User: How can a small protein grip a surface that mixes exposed hydrophobic side chains, acidic groups and a strand's polar backbone? My target is a Bacillota glutaredoxin, and my binder a 77-residue minibinder.

Target: MKITVIGSHLCPDTLAALNKLSAVGADIDFKDILSCHADLKEYLKLRDTNALYDEIRGTESLGIPCFVLENNEMTMDIKKALEG

Starting binder: MVRRVYETFLGMYNNPNTTADDVIRKIDEKLREMPPGEEKVVKILRNMRKMIAKNPRLKRTYMAVFLDLFKERVAQQ

Predicted complex (target, then binder):
Amino acid sequence: MKITVIGSHLCPDTLAALNKLSAVGADIDFKDILSCHADLKEYLKLRDTNALYDEIRGTESLGIPCFVLENNEMTMDIKKALEG
Amino acid sequence: MVRRVYETFLGMYNNPNTTADDVIRKIDEKLREMPPGEEKVVKILRNMRKMIAKNPRLKRTYMAVFLDLFKERVAQQ
């Protein structure tokens, strides 16, 4: 299964998700928002415009990791991401 | 086989002179050597390679993620 992970190498939850997804054999595209401006810009667009981030916008929370599933569904729930 | 992979990359992680290019070349070497039936190890190595190649300055951080994974799999054997 292919999955995009939007997160940060400084986020322990992101690193744990990368480990869990790799363990189940996912093909991971990791978008590290603190290492790549293109990935940061993609994240900012999602945080600014996507309904998933409605309760996060304006808070100190980053809303990461965020998972983009193969069917383009987006979730912050690692259990749903592991189901594929 | 996962024990050999773990020991190889742990040694590279602990060597301060190891570069991201060294890690990528070693991953490619391990991928060429991988016997049939090791598809999960292959997928893990491919993920590690992609992440390090994309952000080589974070080689050490990403190696730590995958070393934990390899260690867990060795313990399950």
């Amino acid at each position: 299964m292919k999955i995009t992970v939007i997160g940060s190498h400084l986020c322990p939850d992101t690193l744990a998700a990368l480990n869990k997804l790799s363990a189940v054999g996912a093909d991971i595209d990791f978008k590290d928002i603190l290492s790549c401006h293109a990935d940061l810009k993609e994240y900012l667009k999602l945080r600014d415009t996507n309904a998933l981030y409605d309760e996060i916008r304006g808070t100190e929370s980053l809303g990461i990791p965020c998972f983009v599933l193969e069917n383009n569904e987006m979730t912050m729930d690692i259990k749903k991401a592991l189901e594929g | 086989m996962v024990r050999r992979v773990y020991e190889t990359f742990l040694g590279m992680y602990n060597n301060p002179n190891t570069t991201a290019d060294d890690v990528i070349r070693k991953i490619d070497e391990k991928l060429r050597e991988m016997p049939p039936g090791e598809e999960k190890v292959v997928k893990i190595l491919r993920n590690m390679r992609k992440m390090i190649a994309k952000n080589p300055r974070l080689k050490r951080t990403y190696m730590a993620v995958f070393l934990d994974l390899f260690k867990e799999r060795v313990a399950q054997q």

Reply: It has to cover the greasy parts while replacing the hydrogen bonds that buried polar groups made with water. All structures and binding outcomes here are computed rather than measured. Swapped residues are always the binder's.

User: I might order the mutant with alanine in place of Ile44, a helix 3 residue that grazes target Ser22. Does it bind better or worse than the start?

Reply: Better, by prediction, so it becomes the best design so far. Ala44 has no lasting target contact, but binder Lys40 now meets target Val24, and binder Val65 gains contacts with target Leu18 and Asn19. Less bulk may let the helices settle closer.

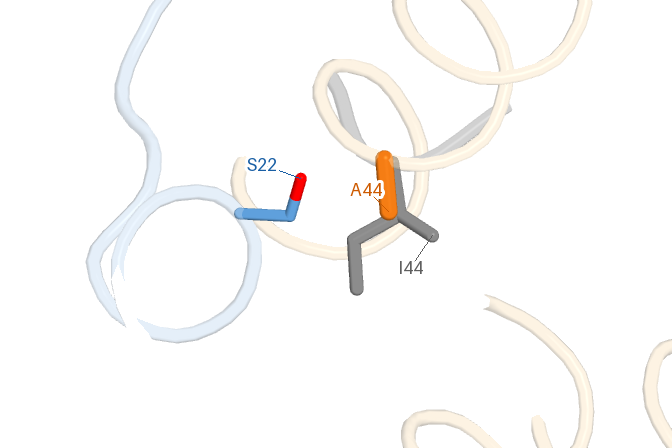
Alanine (orange) in place of Ile44 (gray), with target Ser22 in blue. Throughout, dashed lines are the polar contacts of just the one model drawn; the text counts only contacts that most of the models share.

User: Helix 3's Asn47 hydrogen-bonds to target Ser22 and the backbone of Ala26 and Ile28. Is phenylalanine in its place better, worse or the same?

Reply: Far worse, as modelled. The ring lies against target Leu18, Ile28 and Phe30, but those hydrogen bonds vanish, and binder Lys50 loses its hold on target Asp27 and Ile28. Hydrophobic contact apparently cannot repay that loss.

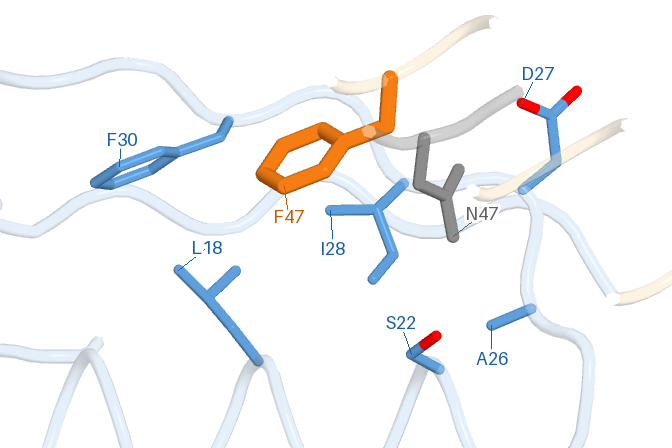
Phenylalanine in place of Asn47, with target Leu18, Ser22, Ile28 and Phe30.

User: Binder Lys54 bonds to target Asp39 and the Phe30 backbone. Does isoleucine in its place, with serine in place of Asn47, gain affinity?

Reply: No, predicted affinity falls sharply, and no reliable pose emerges. Lost polar anchors are a plausible cause, though neither swap can be blamed alone.

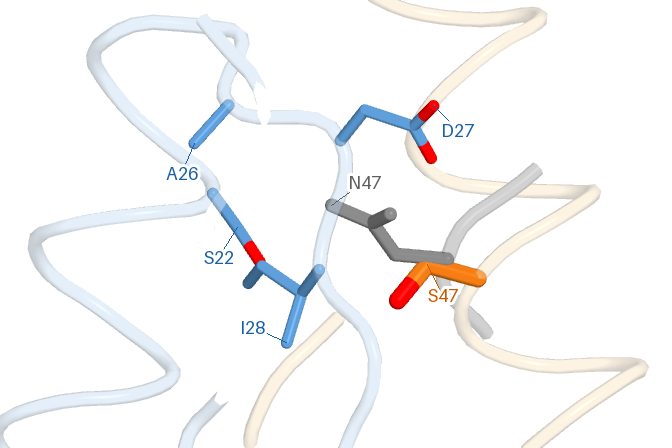
Serine in place of Asn47, with target Ser22, Ala26 and Ile28.

User: What would you expect from serine in place of Asn55, a loop residue hydrogen-bonded to target Ser35?

Reply: Stronger predicted binding, and the swap is kept. Ser55 only brushes Ser35, while binder Thr61 and Phe66 reach target Leu15 and Ser22, respectively. Releasing the loop may help seat helix 4.

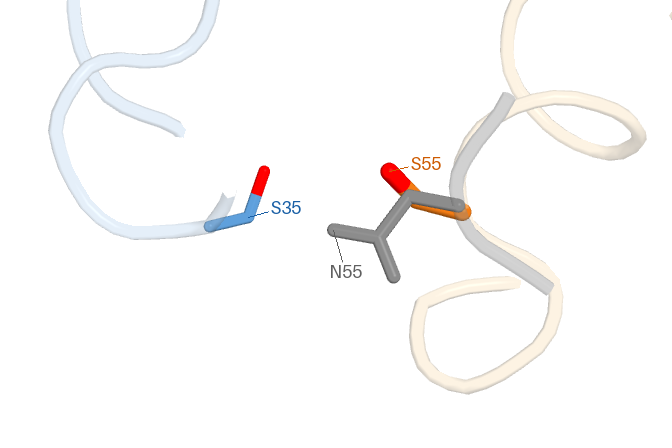
Serine in place of Asn55, with target Ser35.

User: Binder Lys43 touches target Gly25, while binder Tyr62 rests on target Phe30 and hydrogen-bonds to Asp32. What's the effect of alanine in place of Lys43 plus phenylalanine in place of Tyr62?

Reply: Positive, by prediction, and both carry forward. The Gly25 and Phe30 contacts persist without the Asp32 bond. Perhaps the hydroxyl earns too little to offset shedding water, but neither swap is isolated.

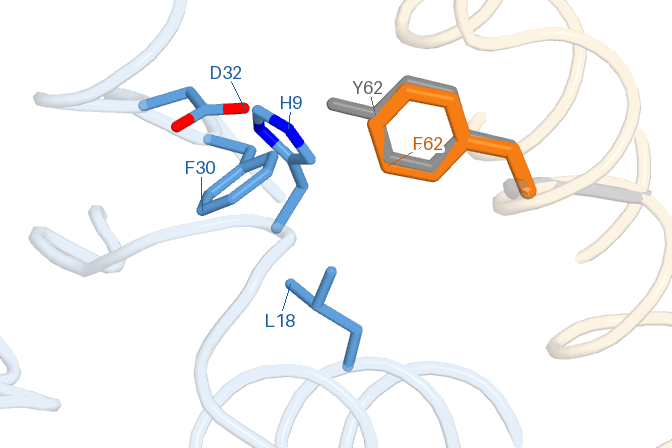
Phenylalanine in place of Tyr62, with target Phe30 and Asp32.

User: Claim: leucine in place of Asp68, which skims target Asn19 from helix 4, binds about as well as the best design so far. True or false?

Reply: False; computed binding is much weaker. Leu68 finds target Leu15, but binder Phe66 leaves target Ser22 and binder Leu69 leaves target Asn19. The new contact may pull the helix out of position.

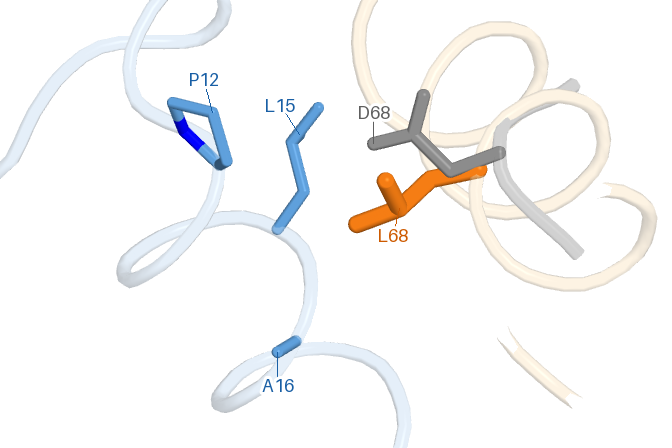
Leucine in place of Asp68, with the old binder overlaid on the new pose near target Pro12, Leu15 and Ala16.

User: Binder Thr61 leans on target Leu15. Should I order tryptophan in its place, together with glutamine in place of Asn47, which bonds to the target strand?

Reply: No, predicted binding drops steeply. Gln47 keeps the bond to target Ile28 but loses Ser22 and Ala26, while Trp61 meets target His9 and Leu10. Binder Lys54 trades target Asp39 for Asp29. The longer amide may fit poorly, though tryptophan could also contribute.

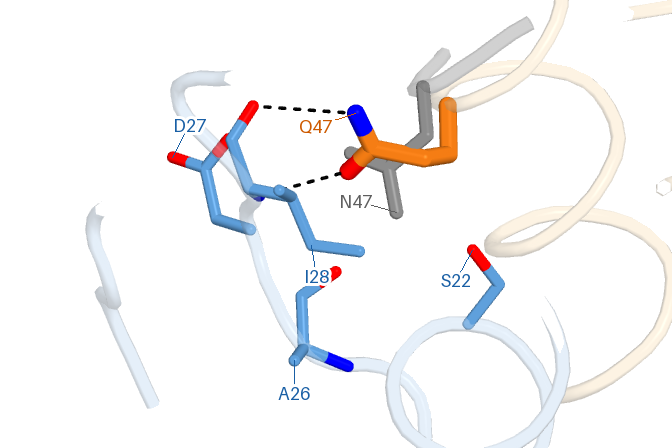
Glutamine in place of Asn47, with target Ser22, Ala26 and Ile28.

User: Is phenylalanine in place of Lys40, which contacts target Val24 from helix 3, better, worse or the same?

Reply: About the same in the predictions, so lysine stays. Phe40 and binder Arg73 engage target Ala23, while binder Val65 loses its bond to target Asn19 and binder Phe66 leaves target Ser22. Gains and losses may cancel.

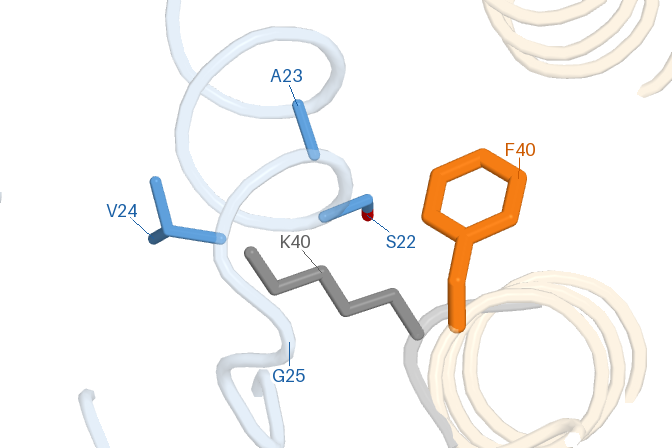
Phenylalanine in place of Lys40, with target Ala23 and Val24.

User: Does aspartate in place of Glu72, a helix 4 residue just reaching target Asn19, gain affinity?

Reply: No, computed affinity is essentially unchanged, and glutamate stays. Asp72 holds no persistent contact, suggesting that little depends on this position.

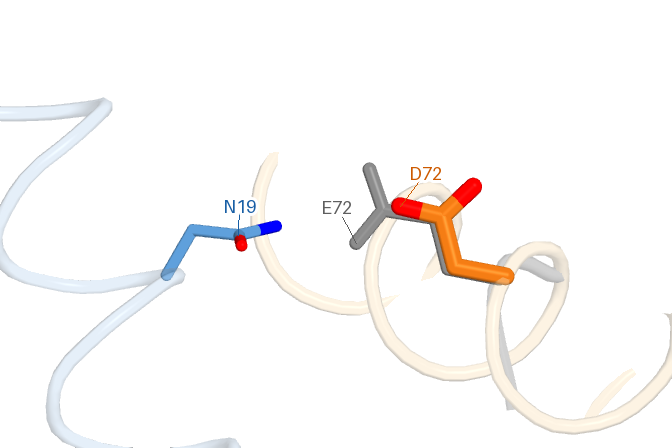
Aspartate in place of Glu72, with target Asn19.

User: Binder Met51 nestles among target Leu18, Ile28 and Phe30, and binder Leu58 touches target His9. What should phenylalanine in place of Met51 and asparagine in place of Leu58 do?

Reply: They are expected to weaken binding greatly, with no dependable pose. A rigid ring may not fit where methionine bends, or the loop may miss its leucine; this mutant cannot separate the two.

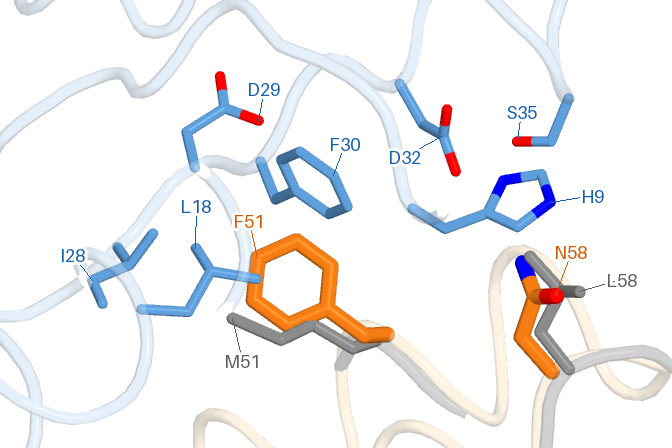
Phenylalanine in place of Met51 and asparagine in place of Leu58, overlaid on the earlier pose near target His9, Leu18, Ile28 and Phe30.

User: What's the effect of tyrosine in place of Lys40, the neighbor of target Val24?

Reply: Neutral, as modelled, so it isn't adopted. Tyr40 covers target Val24 and Gly25, probably too peripheral a patch to matter much.

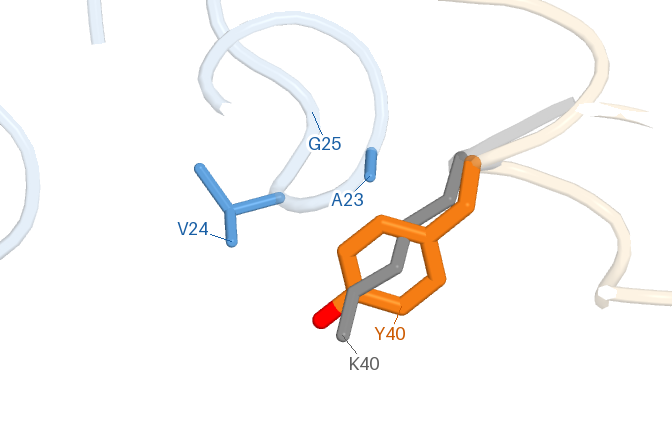
Tyrosine in place of Lys40, with target Ala23, Val24 and Gly25.

User: Claim: arginine in place of Phe66, which sits against target Ser22 from helix 4, leaves binding about equal. True or false?

Reply: False; predicted binding is far worse, and the pose is uncertain. A charge may be hard to accommodate where the ring sits.

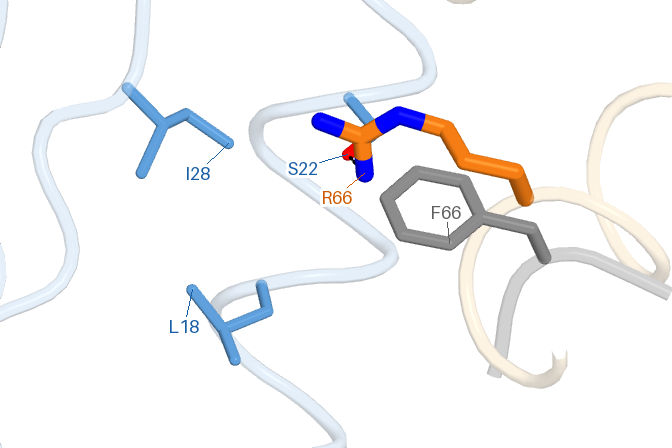
Arginine in place of Phe66, with target Leu18, Ser22 and Ile28.

User: Consider histidine in place of Asn47, at the target strand, with lysine in place of Asp68, near target Asn19. Is that worth ordering?

Reply: No, computed binding is much worse, with no trustworthy pose. Histidine may fail to reproduce the amide's bonds, but the charge reversal could matter too.

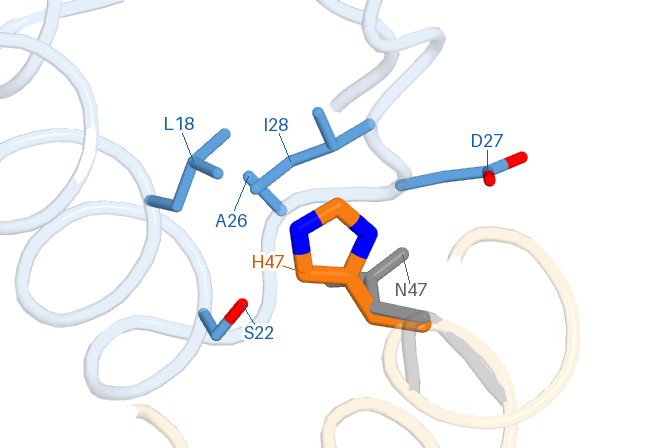
Histidine in place of Asn47, overlaid on the earlier pose near target Ser22, Ala26 and Ile28.

User: Is leucine in place of Phe66, against target Ser22, better, worse or the same?

Reply: Worse, by prediction. Leu66 makes no stable target contact, although binder Val65 picks up target Leu18. Taken with arginine, this suggests that both hydrophobicity and the ring's shape count.

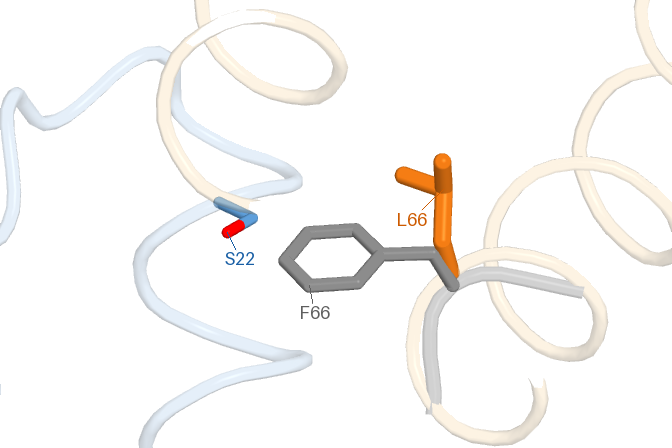
Leucine in place of Phe66, with target Ser22.

User: Does aspartate in place of Asn47, the partner of target Ser22, Ala26 and Ile28, gain affinity?

Reply: No, modelled affinity drops a long way. Asp47 merely grazes Ser22, and binder Lys40, Phe66 and Leu69 lose contacts too. Aspartate matches asparagine's size but lacks its hydrogen-bond donor, and its charge probably suits backbone carbonyls badly.

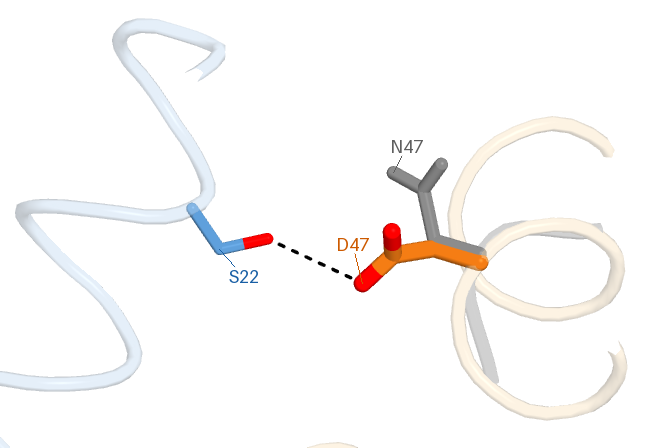
Aspartate in place of Asn47, with the old binder overlaid on the new pose near target Ser22.

User: What would you expect from tryptophan in place of Asn47, given those same hydrogen bonds?

Reply: Much weaker predicted binding, without a convincing pose. The indole is probably too bulky, and cannot both donate and accept as an amide does.

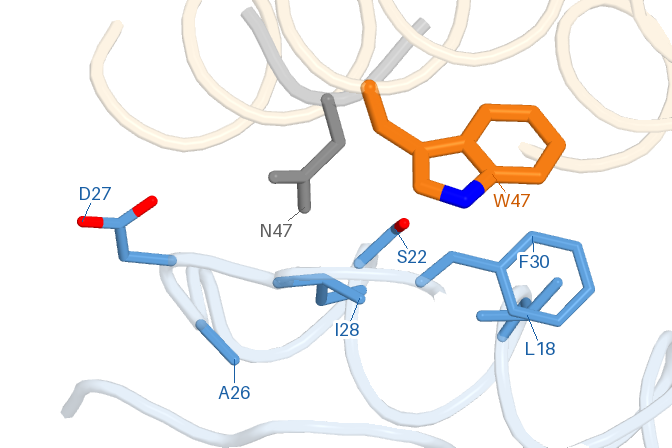
Tryptophan in place of Asn47, with target Leu18, Ser22, Ile28 and Phe30.

User: What's the effect of glutamine in place of Lys40, beside target Val24?

Reply: Neutral in the predictions, so lysine remains. Gln40 only skims target Ser22 through Gly25, suggesting that close packing here is optional.

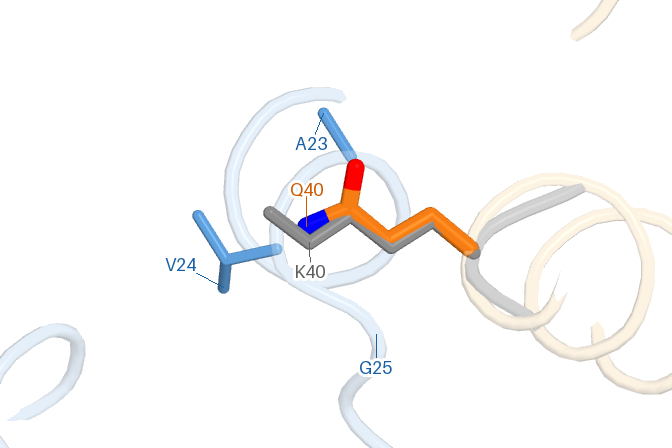
Glutamine in place of Lys40, with target Ala23, Val24 and Gly25.

User: Binder Leu69, on helix 4, lies across target Asn19, Ser22 and Ala23. Claim: phenylalanine in its place binds about equally. True or false?

Reply: False; the mutant is predicted to bind worse. Phe69 keeps Ser22 and Ala23 but loses Asn19, and binder Phe66 comes off target Ser22. The larger ring may crowd the helices apart.

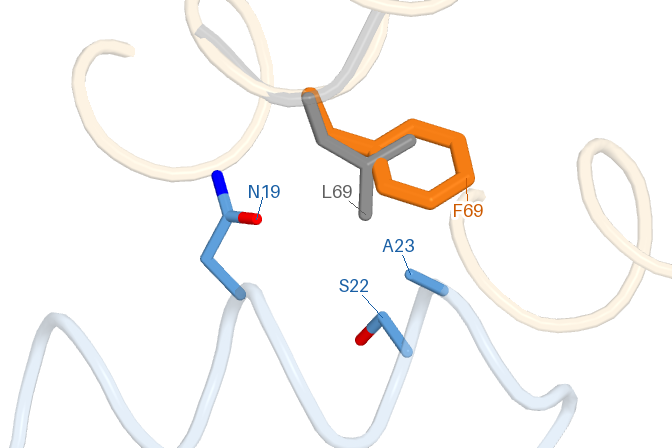
Phenylalanine in place of Leu69, with target Asn19, Ser22 and Ala23.

User: Should I order glutamate in place of Pro36, in a loop, with alanine in place of Val42, on helix 3? Neither original residue consistently touches the target.

Reply: Expected binding is about the same, so neither is kept. The replacements make no regular contact either, which probably explains it.

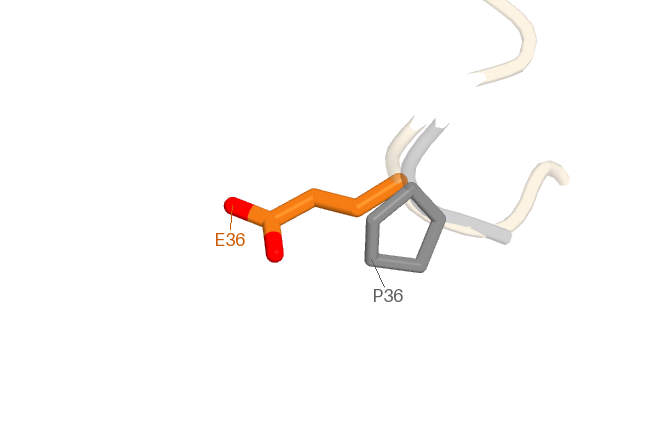
Glutamate in place of Pro36, with no target residue near enough to draw.

User: Which design is best overall, and what does this target want?

Reply: The best has alanine in place of both Lys43 and Ile44, serine in place of Asn55 and phenylalanine in place of Tyr62. Its predicted binding is far better than the start's, with a confidently modelled interface.

Its sequence: MVRRVYETFLGMYNNPNTTADDVIRKIDEKLREMPPGEEKVVAALRNMRKMIAKSPRLKRTFMAVFLDLFKERVAQQ

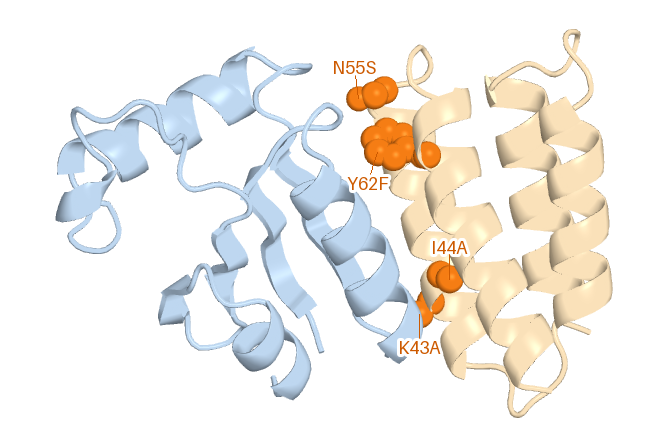
The whole complex, with the target pale blue, the binder pale orange and side chains differing from the start as orange spheres.

Along the target strand, the predictions favor precise polar pairing. Binder Asn47 supplies a short, neutral amide to target Ser22 and the Ala26 and Ile28 backbone, and every mutant lacking it fares far worse. Binder Lys50 and Lys54 add backbone bonds and salt bridges to target Asp27 and Asp39, though neither is tested alone.

Alongside, they favor well-fitted hydrophobic side chains: binder Met51 and Phe62 on target Phe30, and binder Val65, Phe66 and Leu69 along the target helix. Small residues suit binder positions 44 and 55, while 40 and 72 tolerate the swaps tried. They argue against bulk or negative charge at binder position 47, arginine or leucine at 66, leucine at 68 and phenylalanine at 69.